Researcher: A phenylalanine sits in a loop of our target, a bacterial TfoX/Sxy family protein, just ahead of two glycines. The binder is an antibody Fv.

The target sequence is: MTEDEVLIERIRPLLEGRAGFSEKKMFGGVCFLINGNMCLGTWKGSLIVRLGKDKHEETLARPHTQPANITGRVMKGWALVEPAGLESERDLKTWVGEAATFAESLPPK

The starting design is: VH: QVQLVQSGAEVKKPGASVKVSCKAFGYNITDDMLHWVRQAPGQGLEWVGWILFLEDFRRYAQKFQGRVTMTRDTSISTAYMELSRLRSDDTAVYYCARESTRDGGDALDYWGQGTMVTVSS VL: DIQMTQSPSSVSASVGDRVTIACQASQSIQNYLNWYQQRPGKAPQLLIYKASSLESGVPSRFSGSGSGTDFTLTINSLQPEDFATYYCQQDYGYPLTFGGGTKLEIK

A model of the two together, with the target as the first chain:
């Protein structure tokens, strides 16, 4: 079982009960969606989260966090959380809860 | 069932641009990542980049950055790759290829037939 | 960039033979390794994904093995239609990179 598969199974129970939940395979991992909007995903054992442009600088100041650049450019409003920042279930729940709240604030797709 | 059909062969002069199309059949392209891969005559395969249809995200190999643009038109299930400032070493067959929807990797499971782009000096 | 080195660059073999093609990555790519077959004048076709998983519709005489940096593609009981060039490809990191290819010639 890969690091990515382990992380996916930790995340799914935290999100699957939310209205509008869905998931898709993406980037060799999973992207979780709320109402058709990308919420967060897994990337080689790391977490890519969408907390929005207004919080971008605040998010990147958090430990074990760096700019998401899966596109080859810094994705403003997105962050990558390294595995060290996801070891505790409390930290994971915090990241997942914040990302879900942001995705729920977006217009449905 | 799943099929990617590309536009026809192109002959271009150095300095020109070329735009190759790739139309998807038999599945919903809006959920996919589509890759472009090229192959110079008698040579191996070289990744050019990908486009994600859902969020209009894209990534290019560094050597093509600034010369390649990947776009899509979801209404006609079509992706495009445009390469500008062509030079003779851009002569190649250009393929579009779908990233697999299966768990555990980003393998390219369906390929277009290829589009030959010839850049003559 | 992650370099993928294939060996041999070409091989000749007889129908019924067992052929093994090697692929080495310049760093660990775990099991993020794919194999493609390309017949002359045709697009590549996926054979093996995730190092060892057989793509649907691919004959069971094809198999893949390895993890980390060293991978192999094995063709058991070689058939005339297996004449092609074979490429490995890593999808662990960007840019995606391919091996140089192995041309299989059937005698």
């Amino acid at each position: 079982m890969t690091e990515d598969e382990v992380l996916i199974e930790r995340i799914r129970p935290l999100l699957e009960g939310r209205a509008g939940f869905s998931e898709k395979k993406m980037f060799g991992g999973v992207c979780f969606l709320i109402n058709g909007n990308m919420c967060l995903g897994t990337w080689k054992g790391s977490l890519i989260v969408r907390l929005g442009k207004d919080k971008h600088e605040e998010t990147l100041a958090r430990p074990h966090t760096q700019p998401a650049n899966i596109t080859g450019r810094v994705m403003k409003g997105w962050a990558l959380v390294e595995p060290a920042g996801l070891e505790s279930e409390r930290d994971l729940k915090t990241w997942v809860g914040e990302a879900a709240t942001f995705a729920e604030s977006l217009p449905p797709k | 069932q799943v099929q990617l059909v590309q536009s026809g062969a192109e002959v271009k002069k150095p300095g020109a641009s070329v735009k190759v199309s790739c139309k998807a059949f038999g599945y919903n392209i809006t959920d996919d990542m589509l890759h472009w891969v090229r192959q110079a005559p008698g040579q191996g395969l070289e990744w050019v980049g990908w486009i994600l249809f859902l969020e209009d995200f894209r990534r290019y190999a560094q050597k093509f950055q600034g010369r390649v643009t990947m776009t899509r038109d979801t209404s006609i299930s079509t992706a495009y790759m445009e390469l500008s400032r062509l030079r003779s070493d851009d002569t190649a067959v250009y393929y579009c290829a779908r990233e697999s929807t299966r768990d555990g990797g980003d393998a390219l499971d369906y390929w277009g037939q290829g589009t030959m782009v010839t850049v003559s000096s | 960039d992650i370099q993928m080195t294939q060996s041999p660059s070409s091989v000749s073999a007889s129908v019924g033979d067992r052929v093994t093609i090697a692929c080495q990555a310049s760093q660990s790519i775990q099991n993020y390794l794919n194999w493609y077959q390309q017949r002359p004048g045709k697009a590549p076709q996926l054979l093996i994904y995730k190092a060892s998983s057989l793509e649907s519709g691919v004959p069971s005489r094809f198999s893949g093995s390895g993890s980390g940096t060293d991978f192999t593609l094995t063709i058991n009981s070689l058939q005339p239609e297996d004449f092609a060039t074979y490429y490995c490809q890593q999808d662990y990191g960007y840019p995606l990179t391919f091996g140089g290819g192995t041309k299989l010639e059937i005698k």

Numbering is sequential along each chain, with HC and LC marking the binder's heavy and light chains. How should I read your answers?

Modeller: All the structures and binding effects are computed, not measured. Each design is compared with the incumbent, the best so far.

Researcher: What does HC W50M do, in CDR-H2?

Modeller: The start has no reliable pose, so the tryptophan's contacts are unknown. This design is expected to be a weaker binder. Its pose is uncertain too, leaving no structural explanation.

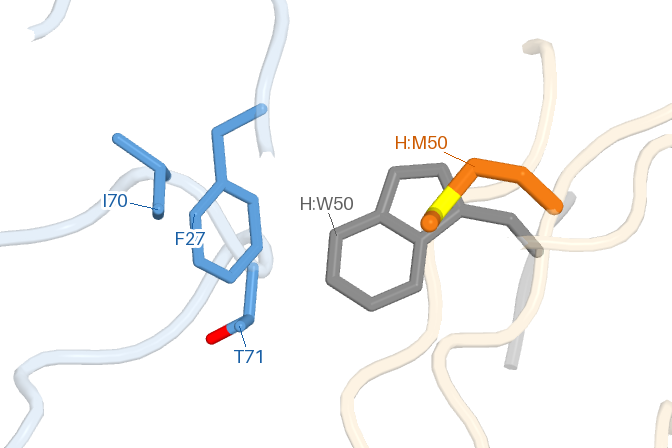
HC W50M near target Phe27, Ile70 and Thr71, with the old side chain gray, the new one orange and target residues blue. These views use one predicted model apiece and draw its polar contacts as dashes; a bond that most other predictions lack is treated as absent in the text.

Researcher: And HC R58G, in the same loop?

Modeller: The arginine's partners are likewise unknown. With glycine, the Fv is expected to be a weaker binder. It still cannot be placed with confidence, so contacts cannot say why.

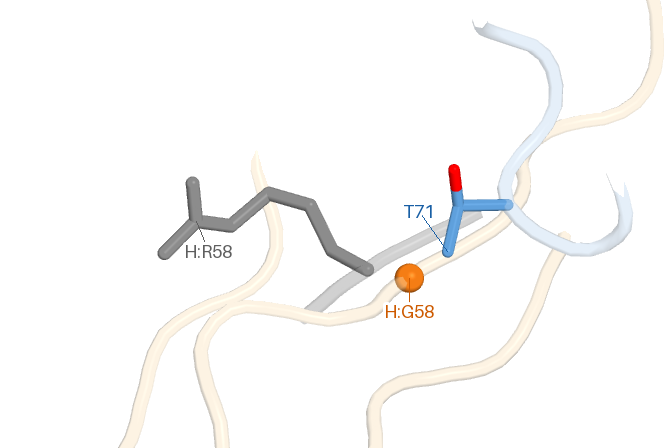
HC R58G beside target Thr71.

Researcher: What about HC L52F with HC F57P?

Modeller: Neither original CDR-H2 residue has dependable contacts. The design is expected to be a weaker binder, so the start remains the incumbent. No trustworthy pose emerges, and the two effects cannot be separated.

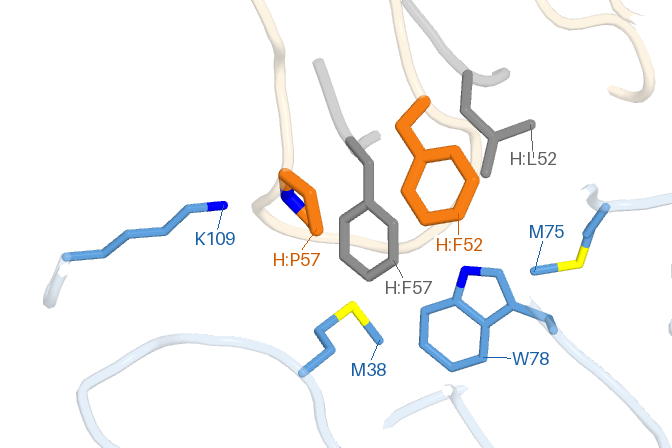
HC L52F and F57P near target Met38, Met75, Trp78 and Lys109, with the old binder overlaid on the new pose.

Researcher: And HC F57W alone?

Modeller: A larger aromatic replaces that unplaced phenylalanine. The result is expected to be a stronger binder and becomes the incumbent. A credible pose appears, with HC Trp57 against target Phe27, Met38, Thr71, Met75 and Trp78. The broad indole probably covers this largely nonpolar patch more fully.

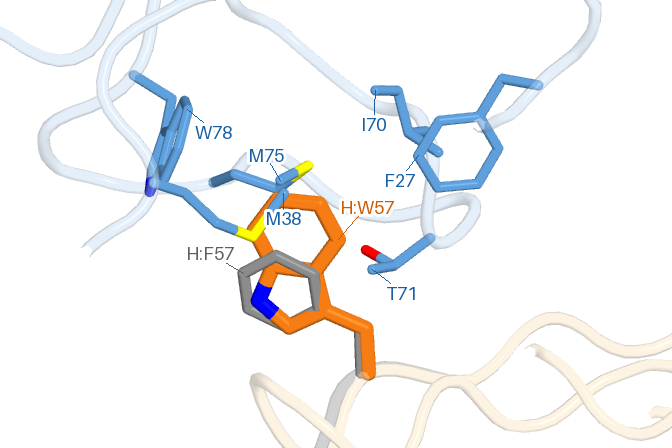
HC F57W among target Phe27, Met38, Ile70, Thr71, Met75 and Trp78.

Researcher: In CDR-H3, what follows from HC D106I?

Modeller: The aspartate only grazes target Phe27 and Gly28. This design is expected to be a stronger binder, and the substitution stays. HC Ile106 rests on target Phe27 and HC Trp50 meets target Thr71, although LC Tyr32 loses its hydrogen bond to target Asp4. A hydrocarbon likely suits the aromatic ring better than a carboxylate does.

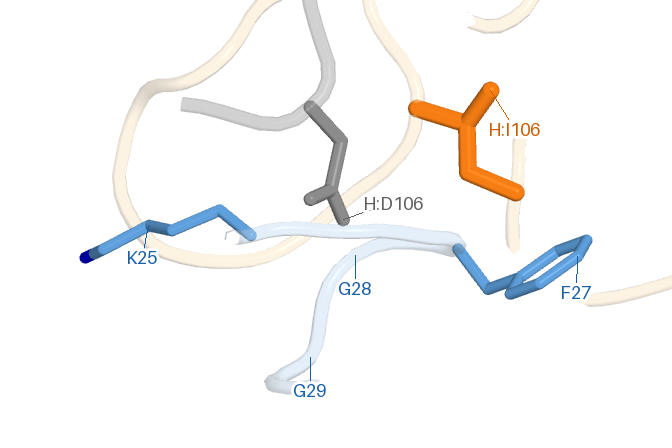
HC D106I with target Lys25, Phe27, Gly28 and Gly29.

Researcher: And next door, HC G105P?

Modeller: The glycine lightly brushes target Gly28. The proline version is expected to be a weaker binder and is dropped. It gains a backbone hydrogen bond to target Lys25, but HC Trp50 loses target Thr71. Proline's constrained backbone may shift how the loop sits.

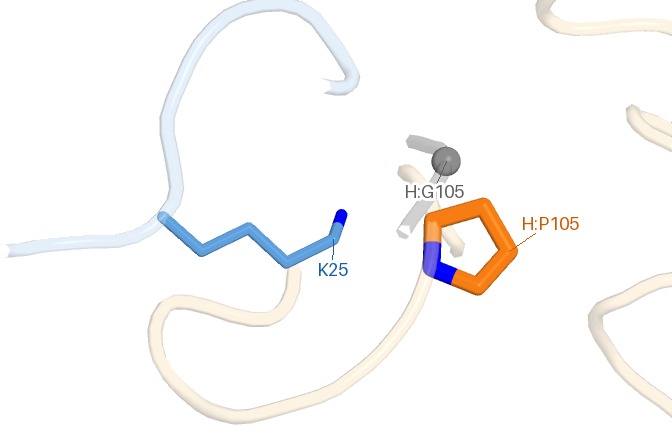
HC G105P beside target Lys25, with the old binder overlaid on the new pose.

Researcher: How do HC W50D and HC R59F fare together?

Modeller: HC Trp50 lies against target Phe27, Ile70 and Thr71. HC Arg59 hydrogen-bonds to the target backbone at Asn69 and Ile70 and runs along Ile70, Thr71 and Gly72. The design is expected to be a much weaker binder, so both originals stay. The pose becomes unreliable, plausibly because a charge replaces nonpolar packing while phenylalanine cannot supply arginine's hydrogen bonds. Either could dominate.

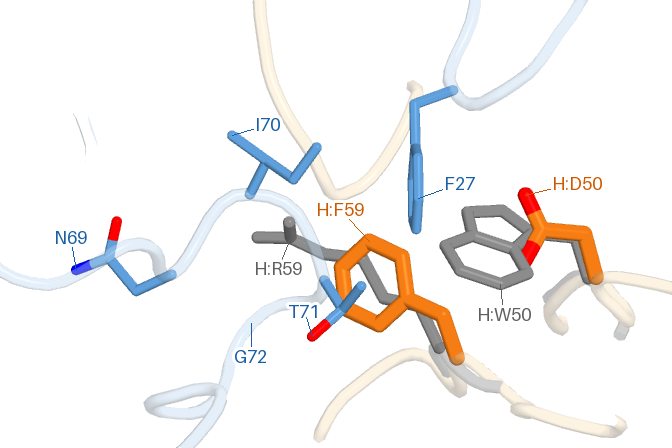
HC W50D and R59F near target Phe27 and Asn69 through Gly72.

Researcher: What about HC D103I with HC G105A?

Modeller: HC Asp103 forms a salt bridge with target Lys25 but lies near the like charge of target Glu5, while HC Gly105 skims target Gly28. The pair is expected to make a stronger binder, and both carry forward. HC Ile103 nestles against target Glu5, Ile8, Lys25 and Gly29, while the alanine still only skims. HC Thr101 reaches target Lys25, HC Gly104 and target Gly28 share a backbone hydrogen bond, and HC Trp57 trades target Phe27 for Ile70. Less repulsion and more packing may outweigh the lost bridge, though neither substitution is isolated.

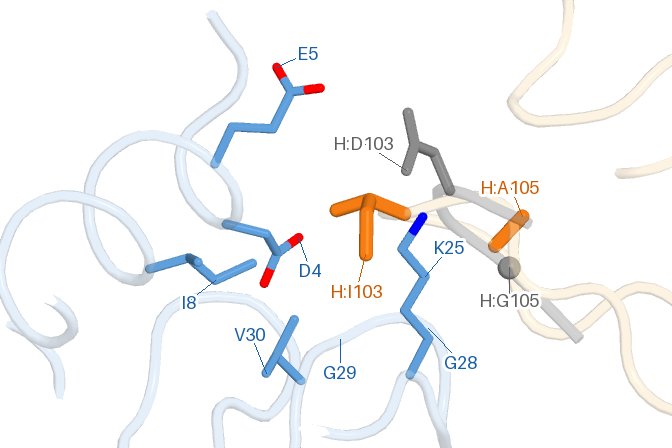
HC D103I and G105A near target Glu5, Ile8, Lys25, Gly28 and Gly29.

Researcher: In CDR-H1, what does HC M33P do?

Modeller: The methionine leans on target Phe27. This one is expected to be a weaker binder, and the incumbent stands. Proline keeps that contact, but others rearrange. HC Trp50 swaps target Thr71 for Ile70, HC Arg59 loses target Gly72, and HC Thr101 loses target Lys25. A salt bridge from HC Glu55 to target Arg50 and a backbone hydrogen bond from LC Tyr92 to target Lys44 apparently fail to compensate.

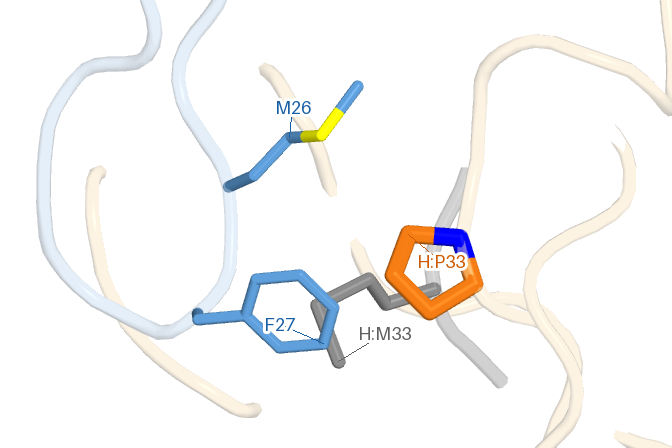
HC M33P beside target Met26 and Phe27.

Researcher: And HC R58T with LC Q30R, in CDR-L1?

Modeller: HC Arg58 scarcely reaches target Thr71, and LC Gln30 has no lasting partner. Expected to be a stronger binder, this design takes over. HC Thr58 hydrogen-bonds to target Arg73 through backbone and side chain, and LC Arg30 forms a salt bridge with target Glu3. Target Ile70 passes from HC Trp57 to HC Trp50, HC Leu52 gains target Met38, and HC Arg59 loses target Gly72. Either new polar pairing could explain the gain.

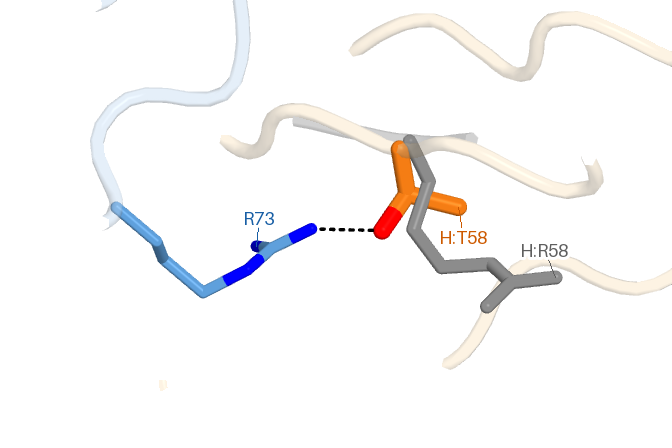
HC R58T beside target Arg73.

Researcher: What comes of HC T30Q with HC A105Y?

Modeller: The threonine just brushes target Lys24, and the alanine target Gly28. The result is expected to be a much weaker binder and is set aside. The glutamine finds no steady partner, and the tyrosine only grazes target Lys25 and Gly28. HC Thr101 loses target Lys25, and LC Tyr32 loses target Lys44. Tyrosine's bulk may disturb its neighbors, but the contacts hardly explain so large a drop.

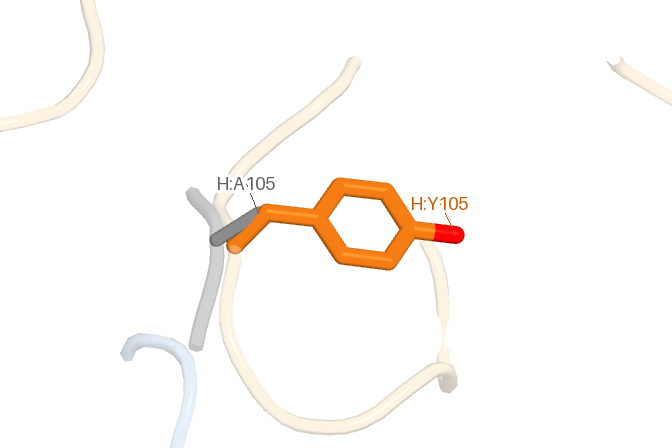
HC A105Y, with no target residue near enough to draw.

Researcher: And HC G104R with HC I106V?

Modeller: The glycine holds its backbone hydrogen bond to target Gly28, and the isoleucine now touches target Phe27 and Trp43. The incumbent stays, as this is expected to be a weaker binder. HC Arg104 gives up that bond, forms a salt bridge with target Glu5 and contacts target Ile8, Lys25 and Gly29. Valine keeps only target Phe27. HC Glu55 pairs with target Arg50, but HC Ile103 loses target Glu5 and Ile8, and HC Thr101 loses target Lys25. Arginine seems to displace its neighbors, while valine offers less reach.

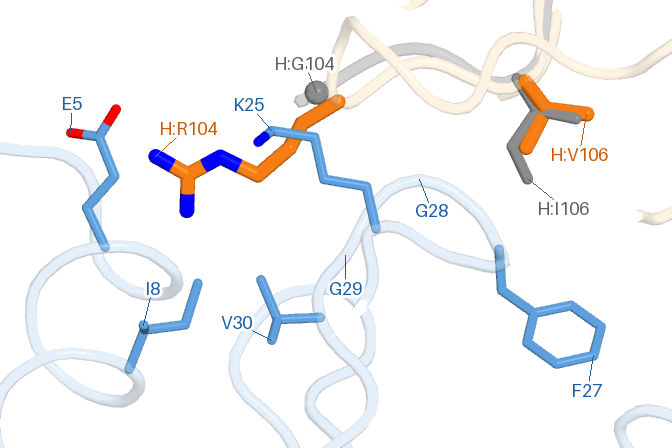
HC G104R and I106V near target Glu5, Ile8, Lys25 and Phe27, with the old binder overlaid on the new pose.

Researcher: How about HC R59T with HC I103F?

Modeller: The arginine bonds to the target backbone at Asn69 and Ile70 and lies along Ile70 and Thr71. The isoleucine covers target Glu5, Ile8, Lys25 and Gly29. This design is expected to be a much weaker binder, and neither substitution stays. Threonine touches only target Thr71, hydrogen-bonding to its backbone. Phenylalanine exchanges target Lys25 for Val30, and HC Trp50 loses target Ile70. A looser hold around Ile70 is a plausible cause, though the bulkier ring may contribute.

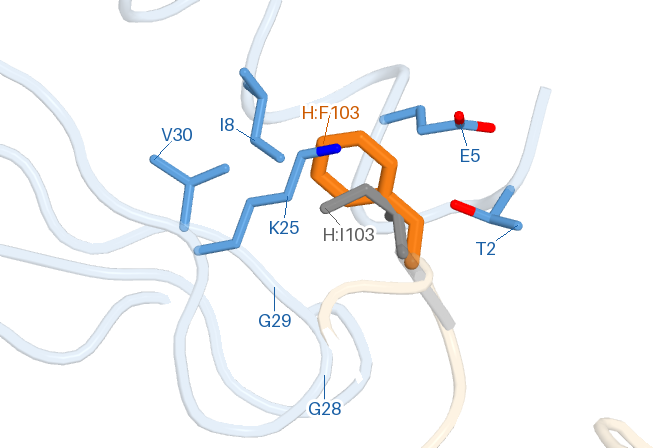
HC I103F among target Glu5, Ile8, Lys25, Gly29 and Val30.

Researcher: What if HC D32S accompanies HC M33P?

Modeller: HC Asp32 has no persistent contact, and HC Met33 rests on target Phe27. The combination is expected to be a stronger binder and becomes the incumbent. Serine lightly touches target Lys25 and Met26, and proline keeps target Phe27. Packing on target Lys24 passes from HC Asp31 to HC Leu54, and HC Leu52 loses target Met38. Proline alone is unfavorable in the earlier design, so serine may help the loop accommodate it, but the incumbent also differs between the two comparisons.

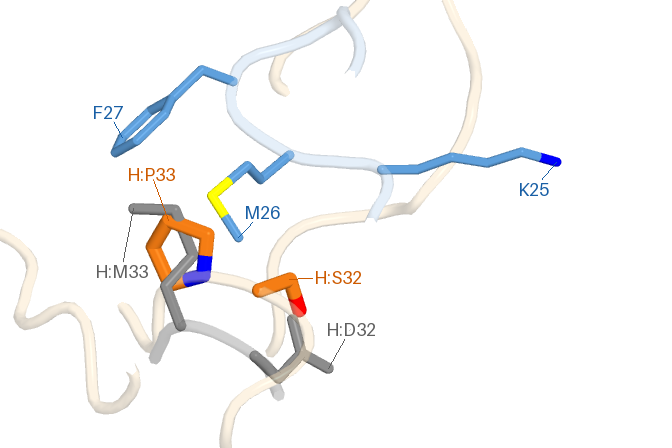
HC D32S and M33P beside target Lys25, Met26 and Phe27.

Researcher: And HC E55I with HC W57D?

Modeller: The glutamate touches target Met38 and forms a salt bridge with target Lys109. The tryptophan covers target Met38, Thr71, Met75 and Trp78. Replacing them is expected to give a weaker binder, so the incumbent holds. Isoleucine retains only target Met38, and aspartate trades the aromatic packing for a salt bridge with target Arg73. HC Thr58 loses a hydrogen bond to that arginine, while HC Trp50 gains target Thr71. The new charge pair probably cannot repay these losses.

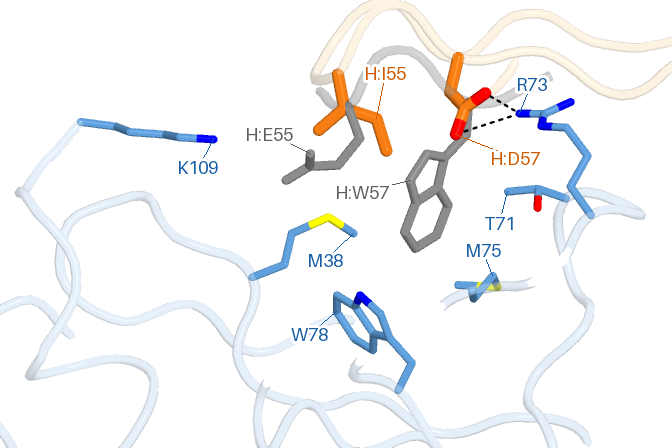
HC E55I and W57D among target Met38, Thr71, Arg73, Met75, Trp78 and Lys109.

Researcher: Which design is best overall?

Modeller: The one with HC D32S, M33P, F57W, R58T, D103I, G105A and D106I, plus LC Q30R. It has a confidently modelled interface and is expected to be a much stronger binder than the start.

Its sequence is: VH: QVQLVQSGAEVKKPGASVKVSCKAFGYNITDSPLHWVRQAPGQGLEWVGWILFLEDWTRYAQKFQGRVTMTRDTSISTAYMELSRLRSDDTAVYYCARESTRIGAIALDYWGQGTMVTVSS VL: DIQMTQSPSSVSASVGDRVTIACQASQSIRNYLNWYQQRPGKAPQLLIYKASSLESGVPSRFSGSGSGTDFTLTINSLQPEDFATYYCQQDYGYPLTFGGGTKLEIK

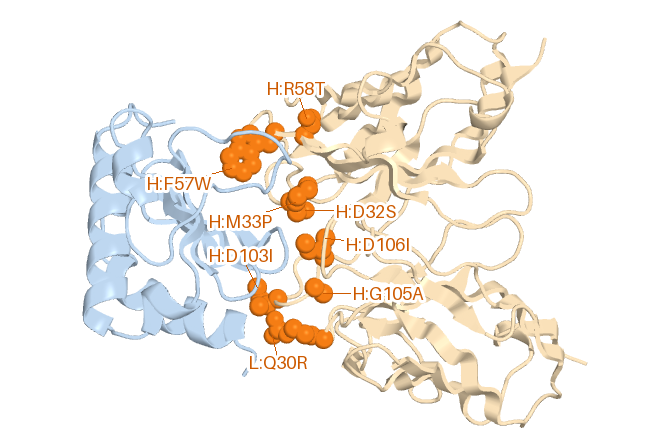
The final complex, with the target pale blue, the binder pale orange and side chains that differ from the start as orange spheres.

Researcher: So what does this target want from a binder?

Modeller: The predictions favor nonpolar side chains around target Phe27, supplied by HC Trp50, Leu52, Ile106 and Pro33, the last alongside HC Ser32. They favor a large aromatic at HC 57 over target Met38, Met75 and Trp78, and a branched aliphatic at HC 103 beside target Ile8. LC Tyr94 and Tyr32 add packing on target Trp43 and Lys44.

The preferred polar contacts include hydrogen bonds to the target backbone from HC Arg59, Glu99 and Gly104, and from HC Thr58 to target Arg73. Opposite charges pair HC Asp31 with target Lys24, HC Glu55 with target Lys109, and LC Arg30 with target Glu3.

The predictions disfavor replacing either interface tryptophan, shortening HC Arg59, adding bulk at HC 103 to 105, and placing proline at HC 105 or an acid at HC 106. Much of this rests on paired substitutions, so it is firmest for the single changes at HC 50, 57 and 106 and for proline at HC 105.